The starting design was a 67-residue minibinder with two helices, modelled lying across the β-strands and adjoining loops of its target, single-stranded DNA-binding protein.

Target sequence: MSVNKVILLGHVGKDTDVKCFDNGSSVASFSLATTEKGYTAQNGTQIPDRTEWHNIVCWKGLSKVAEQFVKKGTQIYIEGKIRTRSYDDQNGVKRYVVEVYADKLELLGKRDSDNQQSNQPPAYNAPSSDDMPADDLLF

Starting binder: SSEDDRELERLFERLDRAWDEWQEAEAGRGNGVTEEEIRAAERRFERAWDQFTEKFREVIEKERRAS

Computed backbone of the complex, before any changes:
Amino acid sequence: MSVNKVILLGHVGKDTDVKCFDNGSSVASFSLATTEKGYTAQNGTQIPDRTEWHNIVCWKGLSKVAEQFVKKGTQIYIEGKIRTRSYDDQNGVKRYVVEVYADKLELLGKRDSDNQQSNQPPAYNAPSSDDMPADDLLF
Amino acid sequence: SSEDDRELERLFERLDRAWDEWQEAEAGRGNGVTEEEIRAAERRFERAWDQFTEKFREVIEKERRAS
Repeated sequence: MSVNKVILLGHVGKDTDVKCFDNGSSVASFSLATTEKGYTAQNGTQIPDRTEWHNIVCWKGLSKVAEQFVKKGTQIYIEGKIRTRSYDDQNGVKRYVVEVYADKLELLGKRDSDNQQSNQPPAYNAPSSDDMPADDLLF
Repeated sequence: SSEDDRELERLFERLDRAWDEWQEAEAGRGNGVTEEEIRAAERRFERAWDQFTEKFREVIEKERRAS
């Protein structure tokens, strides 16, 4: 017996795509970002955040949850299986796609994370990126 | 298009059946279902998955370009 298990906790990117079928079932697909936090090394070096994007596919009951509740910026927990497939693009070049087939999805709330408190860089000259997705999801 | 939607529905139904067959085979592990039978059911699901997700992506991309 082998194990194929992926566990992800992250934030939804744009564009949840949904198709509904005549028998009432549906499938949903969205992107999920996971970020490894950066840190300052002992020698003072700044190690940046690193973000990985994952293609999530949900079907059956999970697709209905995704359609209703999964929007850009939503924090979610995903369990599933990873699958790599290939296809030939329009120029005959083989491309690879990695997809996660979700079998568990759990909504973790509307705000990003505890550390997104955005102390707002008050010595603030950071890009003003917090004006986009999350400001309407406070308590 | 409606033709693409019908094709996608056919592929989805195959995927759904292949999933159910695979889960049933897994549940029979140790009760008369061999490892080879379980693996065969898994491979059928994997093929159905590949066919479905490739078409699904194609359809979604067409719809985005048309809008």

Aromatic and aliphatic side chains from both helices covered the target's F21, V27, V57, W59 and Y101, while acidic residues around them paired with its K19, K60 and R83. All structures and outcomes here were computed, not measured. Each variant was made from the best design up to that point, which I call the template.

The first variant combined F12V and F52Y. F12, on helix 1, had rested against the target's F21, S25 and W59, and F52, on helix 2, against its F21 and V27. What the pair produced was weaker predicted binding, with no reliable pose. Valine may have left a gap, or the tyrosine hydroxyl may have suited the nonpolar patch poorly, but neither was tested alone.

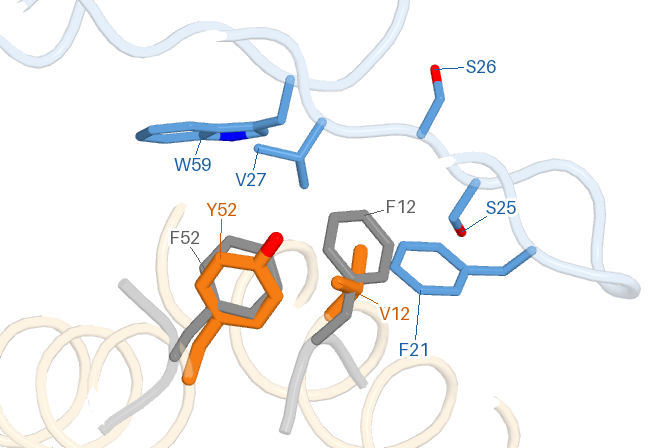
F12V and F52Y by target F21, S25, V27 and W59, with old side chains gray, new ones orange and target residues blue. Here and below, any dashes link polar atoms that lie close in one sampled model; the text goes by what most predictions agree on, which may be fewer bonds.

L8E put an acid in place of a helix 1 leucine that lay against the target's K19 and F21. Once it was made, the binder was expected to grip more loosely than the template. Its placement became uncertain. Although a lysine was nearby, a charge probably made a poor cover for the ring of F21.

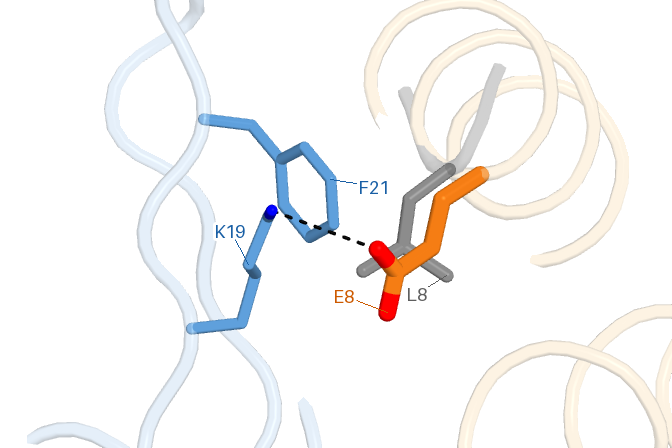
L8E beside target K19 and F21.

E63V replaced a helix 2 glutamate that formed a salt bridge with the target's K19. This variant bound worse, according to the prediction. No dependable pose emerged, but loss of the charge pair was the simplest explanation.

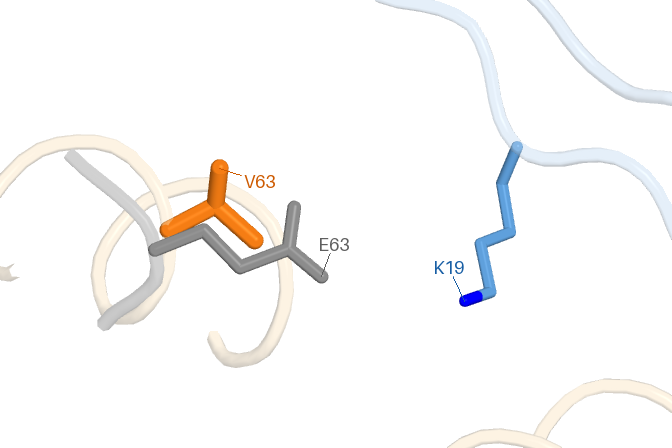
E63V beside target K19.

E54P introduced proline into helix 2, where the glutamate had leaned on the target's Y87. The result was tighter computed binding, and this variant became the template. P54 touched the target's R85 instead, while the binder lost D50's packing and T53's backbone hydrogen bond with that arginine, along with F52's contact with target F21. Proline usually disturbs a helix and may have reseated this one, though the contacts did not explain the gain.

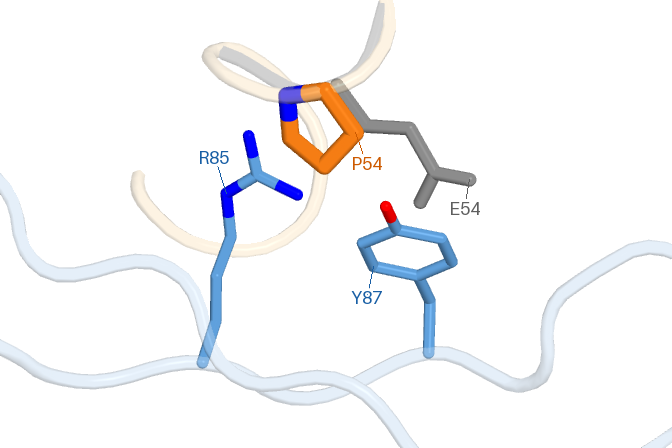
E54P with target R85 and Y87.

P54V and R64K came together on helix 2, replacing the proline against the target's R85 and an arginine paired with its D17. With both in place, the modelled grip was looser than the template's. K64 kept the salt bridge, but V54 only grazed R85. Binder T53 lost its hydrogen bond to target E99, and binder I60 gained contact with target K19. A poorer fit around position 54 was plausible, although either substitution could have been responsible.

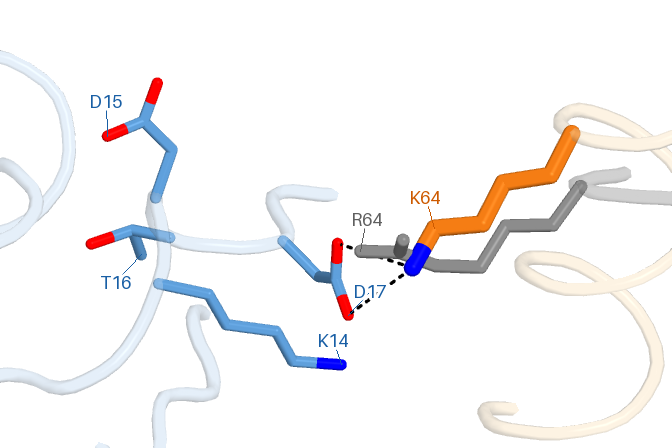
R64K near target K14, D15, T16 and D17.

E46V changed a helix 2 glutamate that both lay against the target's R83 and formed a salt bridge with it. The variant was predicted to bind worse. Valine still touched R83, so it apparently gave up the charge pair without reaching anything new in return.

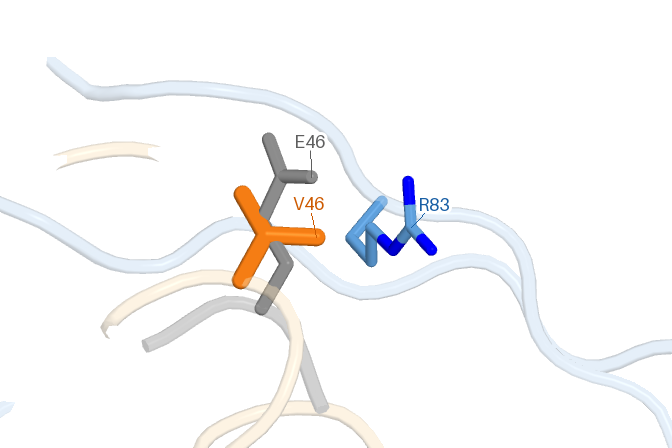
E46V beside target R83.

D50N swapped the other helix 2 acid paired with target R83 for its neutral amide. What it produced was far weaker predicted binding, and the binder could not be placed with confidence. Since asparagine is nearly the same size as aspartate, the missing charge was the likely cause.

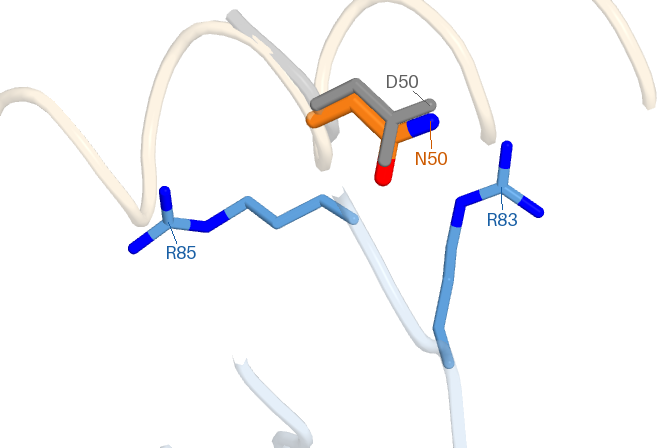
D50N laid onto the earlier design's pose, with target R83 and R85.

L8A and W22L trimmed two helix 1 side chains. L8 had touched the target's K19 and F21, whereas W22 had no consistent partner on the target. After these substitutions, the binder was expected to hold on more tightly than the template, and both were carried forward. A8 kept the F21 contact alone, and L22 stayed off the interface. Binder E9, F12 and V59 gained contacts with target N23, V27 and K19, respectively. Less bulk may have let the helices settle closer, but the credit could not be assigned to either substitution.

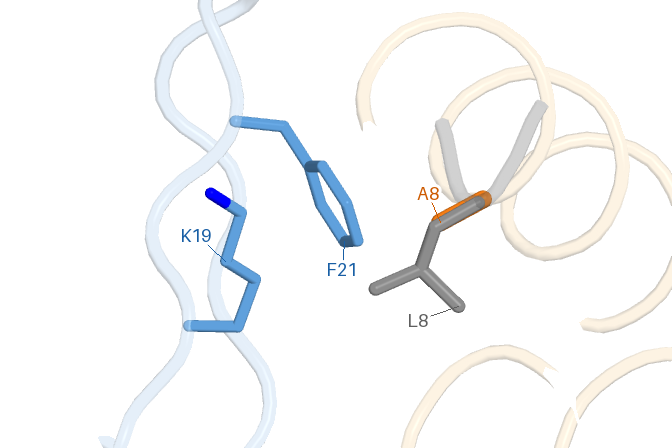
L8A beside target K19 and F21.

F45W was then combined with D50N on helix 2. F45 had sat against the target's W59 and Y101, and D50 had paired with its R83. This variant bound far worse in the prediction and had no trustworthy pose. D50N had done similar harm alone, so the result said little about tryptophan.

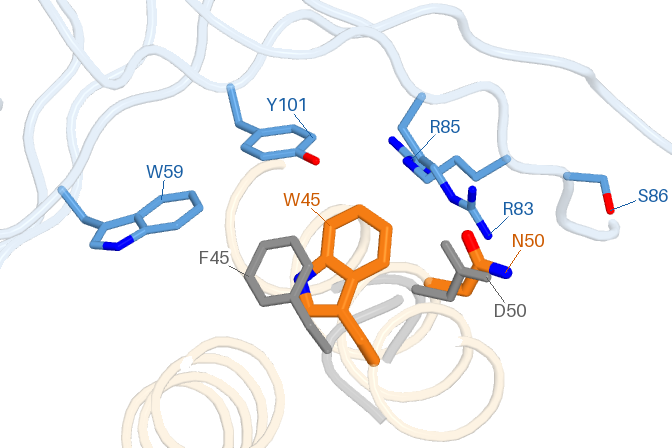
F45W and D50N with target W59, R83, R85 and Y101.

D50N was also made by itself on the current template, again removing the charge facing target R83. It produced far weaker computed binding, without a settled pose. The salt bridge appeared to remain important after the changes to helix 1.

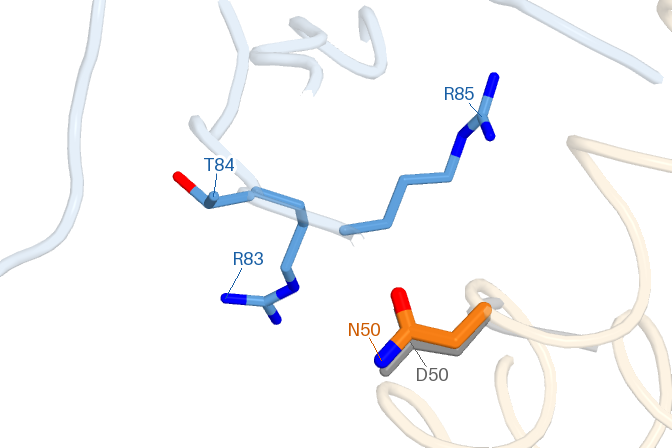
D50N near target R83, T84 and R85.

L15W enlarged a helix 1 leucine that only brushed the target's W59. Once it was made, the predicted grip was far looser than the template's. The new contacts could not be established, but a light contact need not mean spare room, and the indole may have crowded W59 or the binder's own neighboring rings.

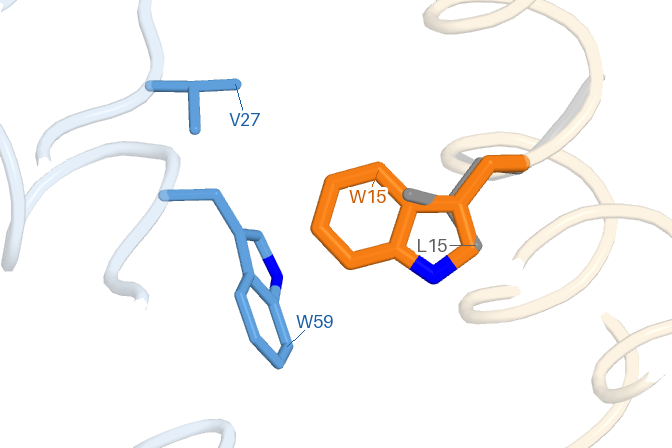
L15W near target V27 and W59.

V59E placed an acid on helix 2 where valine had rested against the target's K19. The variant was modelled as binding far worse, with no clear docking position. Lysine has a long hydrocarbon stem, and valine may have covered it in a way that a carboxylate could not. Binder D5 and E63 were already there to satisfy the charged tip.

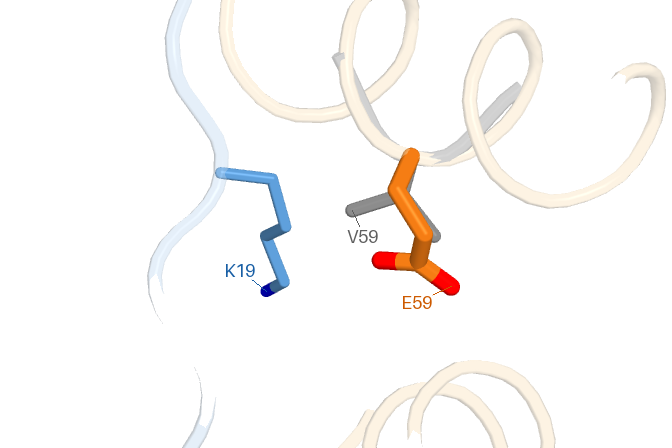
V59E beside target K19.

E42Y and F45W put larger side chains on helix 2. E42 had made no lasting target contact, while F45 had touched the target's W59 and Y101. Together they gave far weaker predicted binding and no reliable pose. Both variants containing F45W had thus fared badly, perhaps from crowding, but each carried another substitution that could have accounted for it.

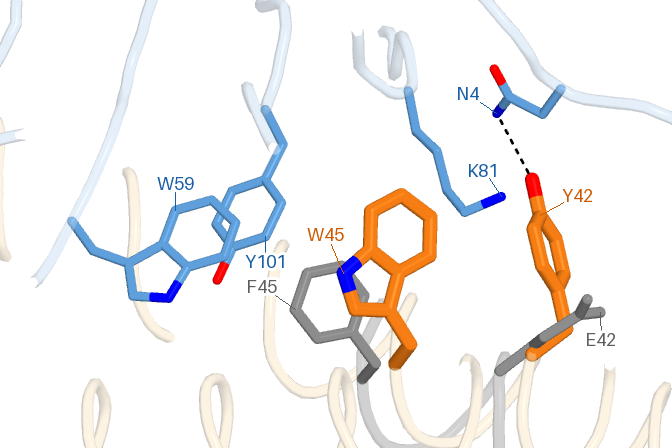
E42Y and F45W with target N4, W59, K81 and Y101.

E46L replaced the helix 2 glutamate that lay against target R83 and paired with its charge. With leucine there, the binder was expected to grip far more tightly, and this became the template. L46 kept the packing against R83 and also reached the target's Y101. Valine had lost the same salt bridge without reaching that ring, so leucine's extra length probably made the trade worthwhile. Its greater preference for helices may also have helped.

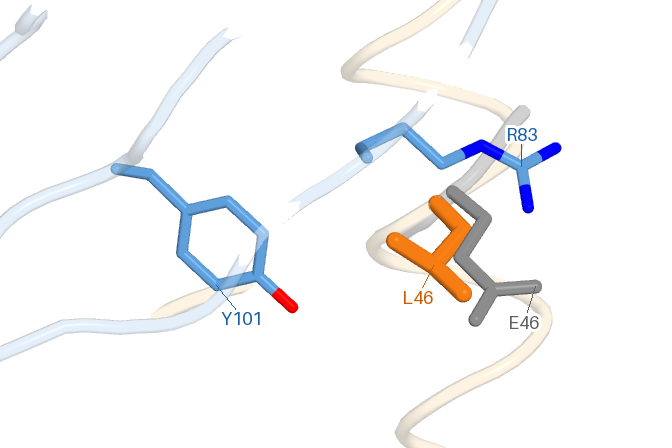
E46L with target R83 and Y101.

Q23D altered a helix 1 glutamine that had no regular contact with the target. The variant bound far worse by prediction, and its pose was uncertain. The contacts offered no explanation, though aspartate is a poor helix former and might have destabilized an already acidic stretch.

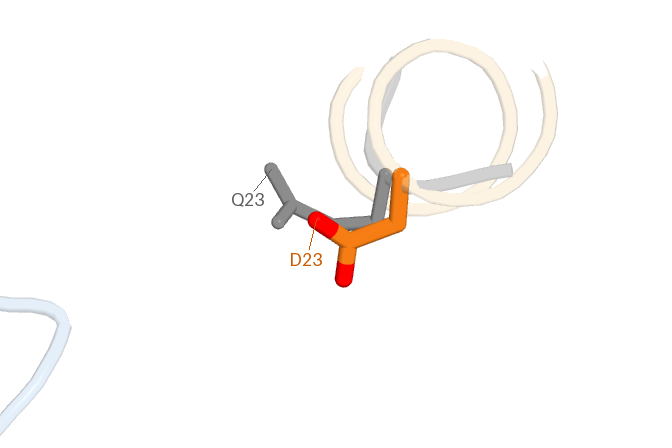
Q23D, with no target residue close enough to be drawn.

W19M replaced a helix 1 tryptophan that spanned the target's W59, Y101 and D103. What it produced was far weaker modelled binding. Methionine reached only W59, suggesting that the broad indole was needed to cover this patch. Binder R64 also lost its close approach to the like-charged target K14, but any relief was evidently too small to compensate.

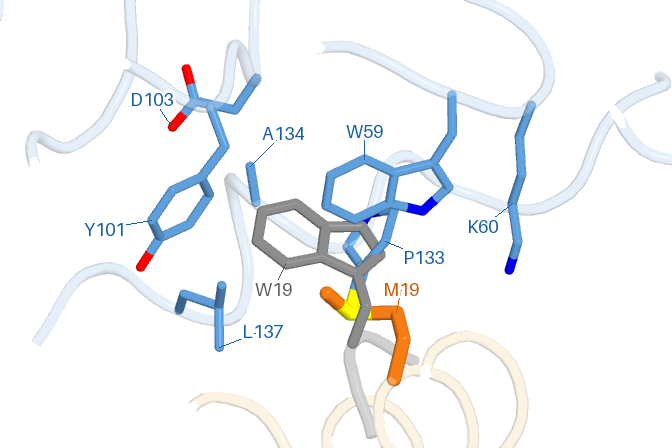
W19M with target residues including W59, K60, Y101 and D103.

The best design overall carried L8A, W22L, E46L and E54P. It had a confidently modelled interface and was predicted to bind far better than the starting design.

Final binder: SSEDDREAERLFERLDRAWDELQEAEAGRGNGVTEEEIRAAERRFLRAWDQFTPKFREVIEKERRAS

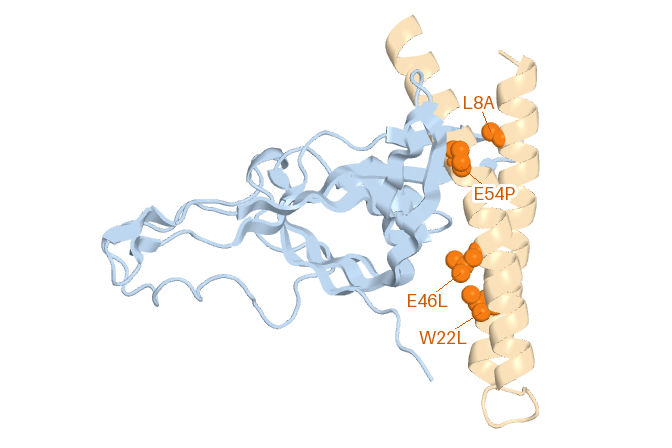
The final complex, with the target pale blue, the binder pale orange and side chains that differ from the start as orange spheres.

For this target, the predictions favored a nonpolar center with charge pairs around it. Binder F12, F52 and F56 covered the region around target V27, while W19, F45, L46 and W49 gathered around target Y101 and reached W59 or R83. The clearest preferences were for a broad aromatic at binder position 19, leucine over valine or glutamate at 46, and acids at 50 and 63 to meet target R83 and K19. Proline at 54 was favored in this scaffold, as was alanine at 8 when accompanied by leucine at 22. Binder W49 and F56 were never varied, so their roles rested on modelled contacts alone.

The predictions argued against neutralizing binder D50, putting acids at the nonpolar positions 8 and 59 merely because a target lysine was near, forcing tryptophan into position 15, and placing aspartate at 23, even though that position lay off the interface.